# Nanobody swaps against a chlamydial putative isochorismatase hydrolase

The target was a putative isochorismatase hydrolase from Chlamydiia.

Target sequence: MTRFAIDRNKSGLIVVDVQEKLYPKIDRYEELFQSLYKVICGCRVLGLPIVVSEQYPKGLGETLSQLIQLVGEEAIKLTKTTFSALGDEECRQQLLSLPVEQWVVVGIEAHVCVLQTARDLIQEGKEVVVINDAVGSRSIYDFSSAIAECRDMGARVSSTETLLFELLRDSKAPEFKEISKLVQCAQCSC

Starting nanobody, numbered sequentially along the chain: EVQLQASGGGFVQPGGSLRLSCAASGYTLKFPGRGWFRQAPGKEREFVSAIQLSGGGYTYYADSVKGRFTISRDNSKNTVYLQMNSLRAEDTATYYCAPVWGGGGYYSESMEGYWGQGTQVTVSS

Structure prediction before any mutation:
Amino acid sequence: MTRFAIDRNKSGLIVVDVQEKLYPKIDRYEELFQSLYKVICGCRVLGLPIVVSEQYPKGLGETLSQLIQLVGEEAIKLTKTTFSALGDEECRQQLLSLPVEQWVVVGIEAHVCVLQTARDLIQEGKEVVVINDAVGSRSIYDFSSAIAECRDMGARVSSTETLLFELLRDSKAPEFKEISKLVQCAQCSC
Amino acid sequence: EVQLQASGGGFVQPGGSLRLSCAASGYTLKFPGRGWFRQAPGKEREFVSAIQLSGGGYTYYADSVKGRFTISRDNSKNTVYLQMNSLRAEDTATYYCAPVWGGGGYYSESMEGYWGQGTQVTVSS
């Protein structure tokens, strides 16, 4: 098991399958939205590449419109029918073409697409951090199992605020006031 | 494919100024920033400066150039500039424009295909 700290200069964010028809069924989806918002905004402020995946969007809808607005036009958007984002060969090639060594993984469902994507990223030699308050499942039973399995596979399991301050590293960083304000917001906007 | 073209190098006396340009043709913004690295003969490539192309628009500088160099962007021309003032002999290097992320200080050999040939800056009395 490799221990690592996340480094904003080597890391990227993948937002897994946060889609219109899946999202309302997720346990604690309102709190999950706030965490997703903060992670996406914070990663954008800190200059991380952002990838968004969608499972069969014809049937499951697109990524929530509020989140798409946050990621910006430069985000890489992937479409797949596989549960892992790396199960589709074109998606895999696009992900691996990025010089990203460390992946922050958020999205739904924790025990399906998130888990399988995290596993495949680790198998590709990447360091993975799963953000437990920014992933979700329909059942807390499945969620708890997924988090435990991610940790057993060698992923870090962290939280939104821990992630953002770890990426920032130093209160002297130019982004400190913006990140500090973001983590404290009750109703976030970027 | 996407190419980042660095230009504006040359020969200058100590204390002089140069302005480097980094233009992108066909560049799709898959990375949140653009920046400058430099390499002198026999030395490792080192980070010089970076600017975010999205998000907060933050700029970053290596300590060795802070206060002397200014990075800027012109989105209408898809171009990033490095204004280099108060140049010193130790600034002599080949300067490369590259896509960057985070705070801009990370170099990856896998990104060398985007970097092009660089532009030579020589500071000598």

All structures and binding effects were predictions drawn from modelled interfaces, and none was measured.

## CDR3 and the neighbouring loops

With tryptophan 101 to methionine in CDR3, predicted binding went up from the starting design. Trp101 had lain against target Asn9, Pro49 and Pro99, hydrogen-bonding to the Asn9 backbone. Met101 lost that bond but kept the packing and also reached target Lys10 and Val100, suggesting that a flexible hydrophobic chain fitted better than a rigid ring. This candidate became the baseline, the design on which further swaps were made.

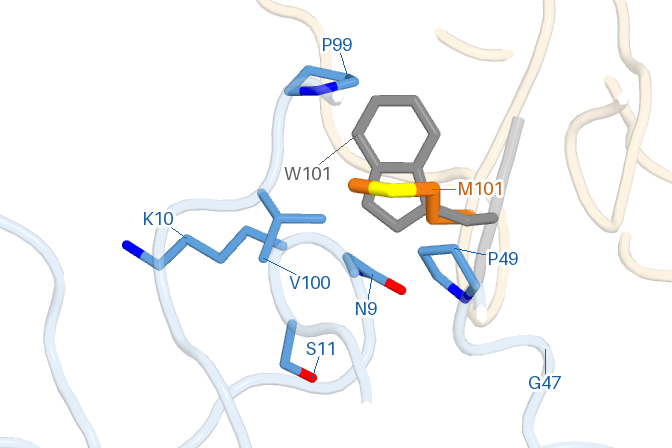
Tryptophan 101 (gray, the old side chain) to methionine (orange, the new), with target residues including Asn9, Pro49, Pro99 and Val100 in blue. Only one of the repeated predictions is pictured each time, with dashes for its possible hydrogen bonds; the description keeps to bonds found in a majority of the models.

The candidate carrying tyrosine 106 to glutamine, also in CDR3, was predicted to perform on par with the baseline. Tyr106 had rested on target Asn9 and Lys10 and hydrogen-bonded to Glu101, whereas glutamine only grazed Asp7, Asn9 and Lys10. The tyrosine's contacts therefore seemed dispensable, although it was retained.

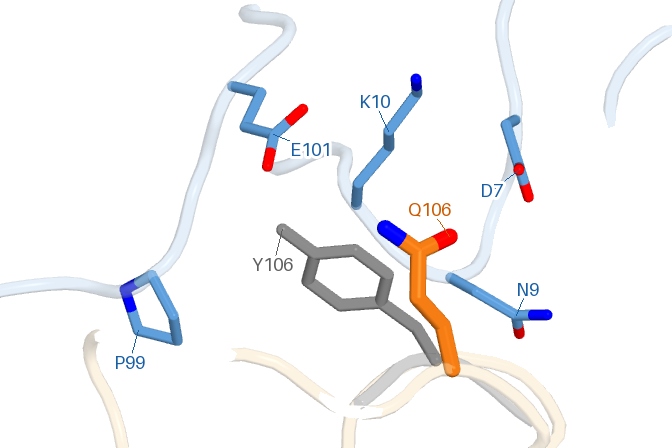
Tyrosine 106 to glutamine, beside target Asn9, Lys10 and Glu101.

Swapping glycine 102 to serine in CDR3 left the nanobody a weaker binder in the model. Gly102 had formed a backbone-to-backbone hydrogen bond with target Gly47, which serine exchanged for bonds to Arg8 and Leu46. Binder Phe31, Met101 and Met111 meanwhile lost contact with target Leu98, Val100 and Pro99, respectively. Even a small side chain apparently unseated the loop.

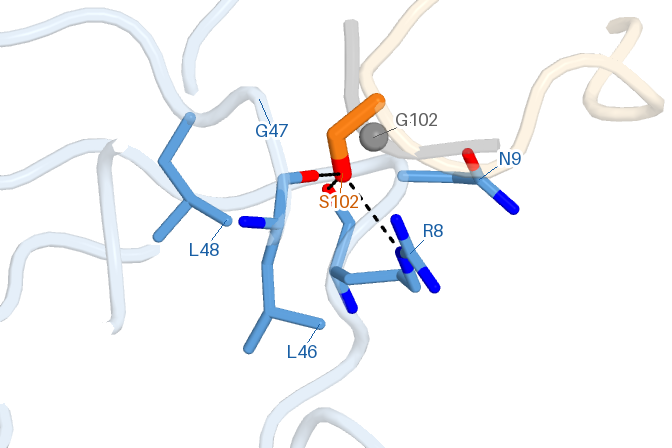
Glycine 102 to serine, near target Arg8, Leu46 and Gly47.

For the candidate combining proline 32 to alanine (CDR1), serine 54 to arginine and glycine 55 to alanine (CDR2), and glycine 102 to glutamate, the modelled interface bound far worse. In the baseline, Pro32 lay over target Gly47, Leu48 and Pro49, Ser54 hydrogen-bonded to Glu74, Gly55 skimmed Arg44 and Gly102 bonded to Gly47. The candidate could not be placed reliably, and no single swap could be blamed.

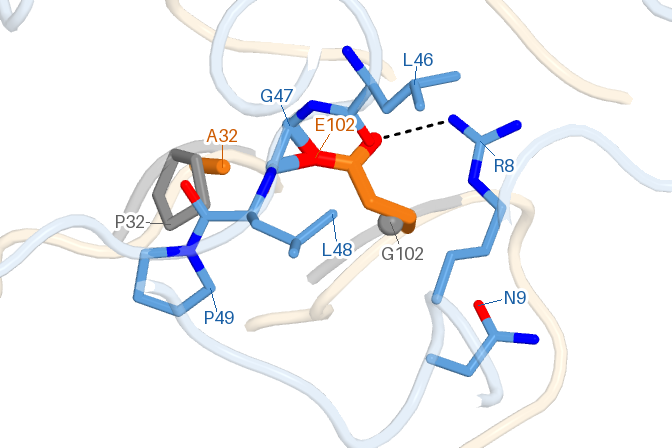
Glycine 102 to glutamate and proline 32 to alanine, with target Gly47, Leu48 and Pro49.

The prediction for serine 110 to threonine in CDR3 was that binding stayed flat. Serine had brushed target Pro99, and threonine brushed Ser97 instead. At such a peripheral position, an extra methyl group probably had little to engage.

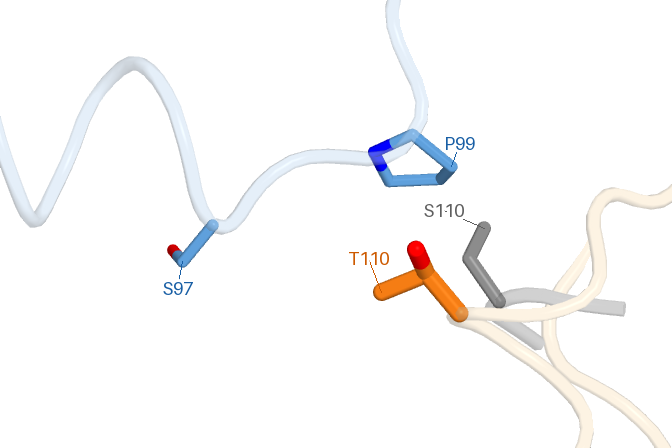
Serine 110 to threonine, near target Ser97 and Pro99.

## Contacts from CDR1, CDR2 and CDR3

When tyrosine 58 to isoleucine was examined in CDR2, the computed result was a loss relative to the baseline. Both side chains rested against target Pro174 and Glu175, but isoleucine had no hydroxyl to hydrogen-bond with Glu178, a plausible cause of the decline. Elsewhere, binder Ser54 lost its bond to target Glu74, and the binder's Gly104 backbone gained one to target Asn9.

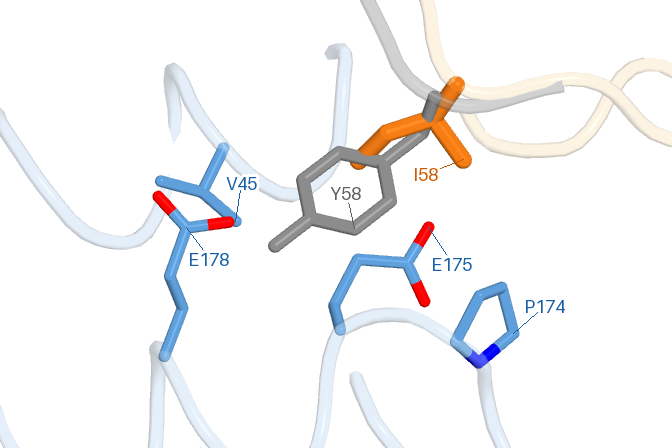
Tyrosine 58 to isoleucine, beside target Pro174, Glu175 and Glu178.

With glycine 102 to tryptophan, predicted binding fell steeply. No dependable arrangement of the complex emerged, so new contacts could not be read. The bulky ring probably had no room where the binder's backbone had met target Gly47.

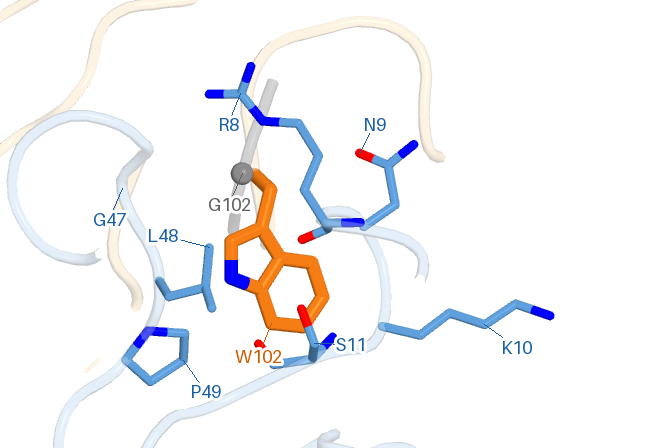
Glycine 102 to tryptophan, amid target Arg8, Asn9, Gly47 and Pro49.

Leucine 29 to glycine in CDR1 gave a candidate expected to perform about as well as the baseline. Leucine had made no lasting contact, and glycine came only faintly against target Glu74, so the side chain seemed to contribute little.

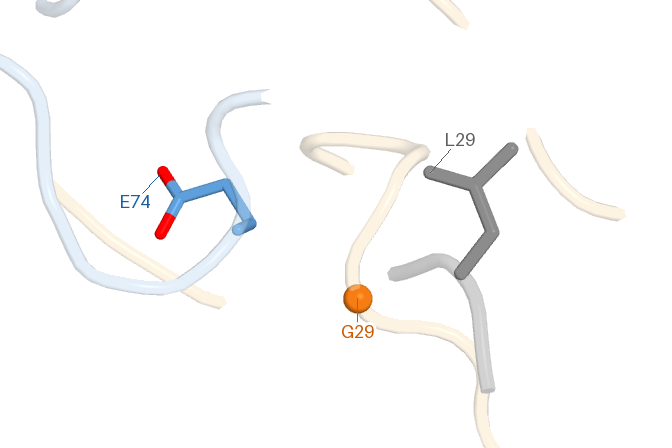
Leucine 29 to glycine near target Glu74, with the old binder overlaid on the new pose.

Swapping glycine 102 to aspartate made the nanobody a far weaker predicted binder. The model found no trustworthy placement to replace the one in which Gly102 bonded to target Gly47. Since small, bulky and acidic replacements had all fared worse, the position probably required glycine's lack of a side chain or its backbone flexibility.

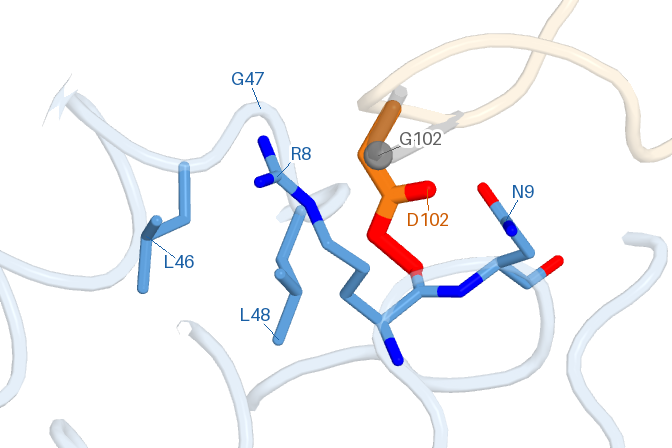
Glycine 102 to aspartate, near target Arg8, Leu46 and Gly47.

With phenylalanine 31 to proline in CDR1, the modelled interface bound much as before. Phenylalanine had covered target Leu98 and Pro99, while proline reached only Pro99, and the binder's Gly104 backbone gained a hydrogen bond to target Asn9. An aromatic ring did not appear essential, but the baseline kept Phe31.

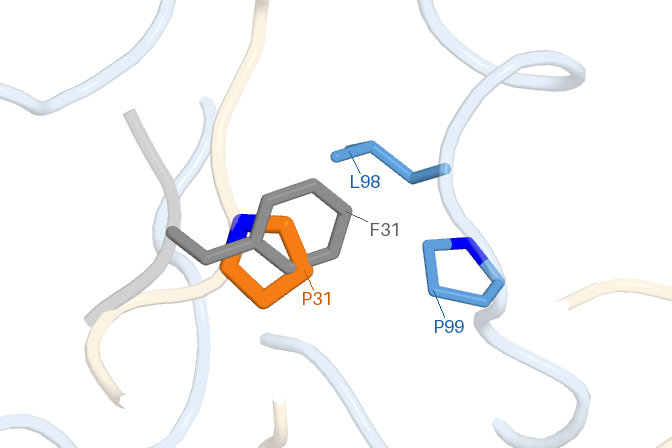
Phenylalanine 31 to proline, beside target Leu98 and Pro99.

The prediction for glycine 56 to lysine in CDR2 was that binding rose. Glycine had no persistent partner, whereas lysine lay along target Glu178. Its positive charge may have suited this acidic patch, although no salt bridge was seen. Binder Gly104 gained its bond to target Asn9 and binder Ser54 lost its bond to target Glu74, but both shifts had also accompanied isoleucine 58 and so explained little. Lys56 joined Met101 in the baseline.

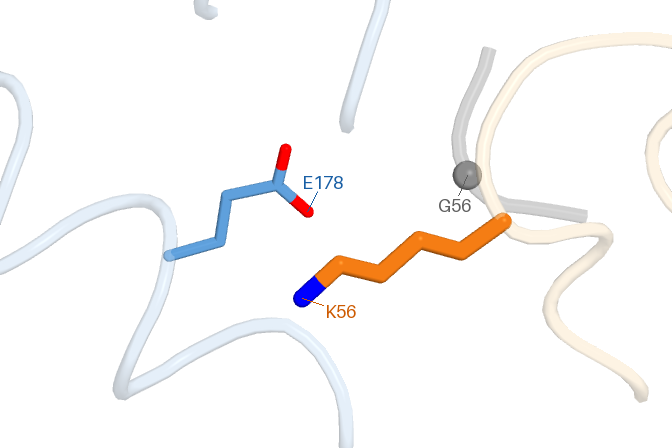
Glycine 56 to lysine, beside target Glu178.

## The CDR3 glycine stretch and its surroundings

Tyrosine 58 to valine, glycine 102 to isoleucine, tyrosine 106 to isoleucine and tyrosine 114 to lysine (CDR3) were examined together, and the computed result was a large loss. In the baseline, these positions had hydrogen-bonded to target Glu178, Gly47, Glu101 and the Ser97 backbone, respectively. The candidate's placement was too uncertain to interpret. Earlier single swaps made positions 102 and 58 likely contributors, though neither was isolated here.

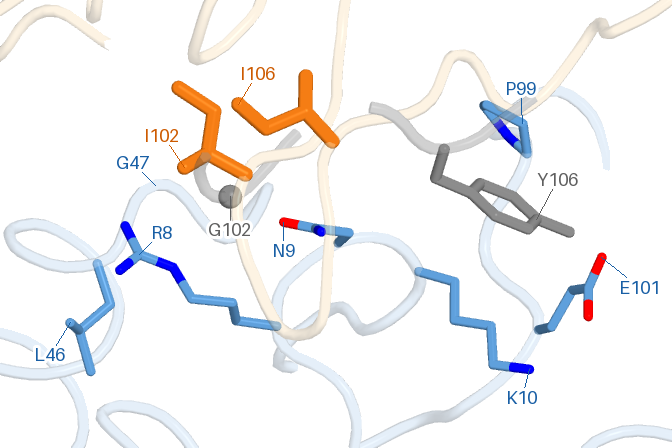
Tyrosine 106 and glycine 102 each to isoleucine, overlaid on the earlier design's pose, with target Asn9, Gly47 and Glu101.

With proline 32 to glutamate, glycine 102 to threonine, glycine 103 to asparagine and glycine 104 to serine, predicted binding dropped sharply. Pro32 had rested on target Gly47 and Pro49, while the glycine backbones had bonded to Gly47 and Asn9. Again no credible complex emerged. Losing Gly102 might have sufficed, but the swaps could not be separated.

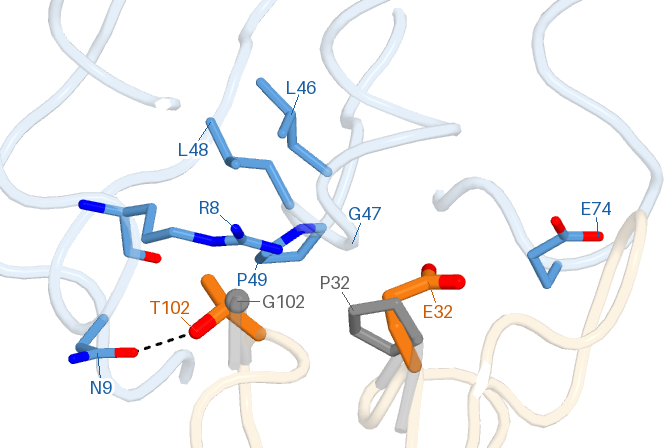
Proline 32 to glutamate and glycine 102 to threonine, with target Gly47 and Pro49.

The candidate with glycine 103 to glutamate was predicted to match the baseline. The backbone hydrogen bond to target Asn9 survived, and the new side chain lay against target Arg8 without evident benefit. Unlike position 102, this position accommodated a side chain, although glycine was kept.

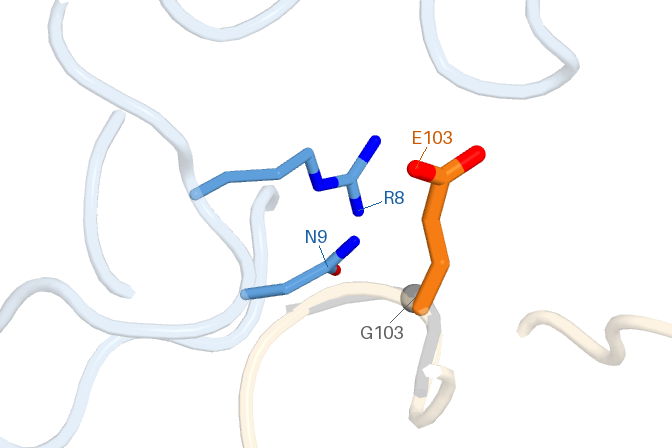
Glycine 103 to glutamate, beside target Arg8 and Asn9.

Combining lysine 30 to glycine (CDR1), glutamine 52 to leucine (CDR2), and glycine 105 to valine and tyrosine 106 to arginine (CDR3) left the nanobody a stronger predicted binder. Position 30 traded contact with target Ile76 for a backbone-to-backbone hydrogen bond with Glu74. Position 52 gave up a bond to the target's Val45 backbone and settled against Gly47, while Val105 reached target Asn9 where glycine had made no steady contact.

Arg106 kept the tyrosine's packing against target Asn9 and Lys10, added hydrogen bonds to the Asn9 and Pro99 backbones, and formed a salt bridge with Glu101. Elsewhere, binder Met101 shifted from target Asn9 to Ser11, and binder Gly104 lost its bond to Asn9. The charge pairing was chemically attractive, but no swap could be credited alone, and all four were carried forward.

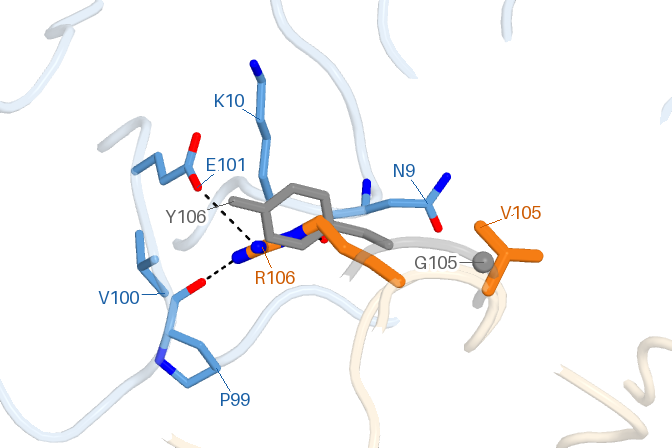
Tyrosine 106 to arginine and glycine 105 to valine, with target Asn9, Lys10, Pro99 and Glu101.

## The interface as a whole

The best design carried Gly30, Leu52, Lys56, Met101, Val105 and Arg106. It was predicted to bind far better than the starting nanobody, with a confidently modelled interface.

Final sequence: EVQLQASGGGFVQPGGSLRLSCAASGYTLGFPGRGWFRQAPGKEREFVSAILLSGKGYTYYADSVKGRFTISRDNSKNTVYLQMNSLRAEDTATYYCAPVMGGGVRYSESMEGYWGQGTQVTVSS

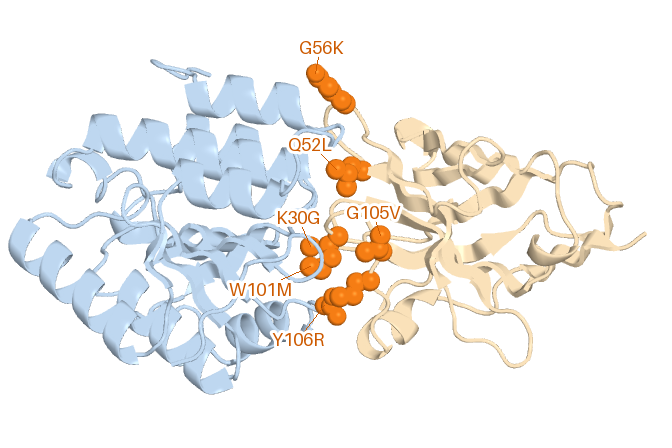
The final complex, with the target in pale blue, the binder in pale orange and side chains differing from the start as orange spheres.

The predictions favored a CDR3 lying close against the target's loops, with glycine at binder position 102 bonding to target Gly47 and a flexible hydrophobic methionine at 101 among target Pro49, Pro99 and Val100. At target Glu178, they favored a hydrogen-bonding tyrosine at binder position 58 and a lysine at 56. Gly30, Leu52, Val105 and Arg106 were supported only as a group. Binder Pro32, against target Gly47 and Pro49, and framework Tyr60, bonded to target Arg8 and Glu175, also formed part of the interface but were never varied alone.

Binder positions 29, 31, 103, 106 and 110 tolerated the single swaps tried. The predictions argued against trading Tyr58 for an aliphatic residue and, above all, against any side chain at position 102.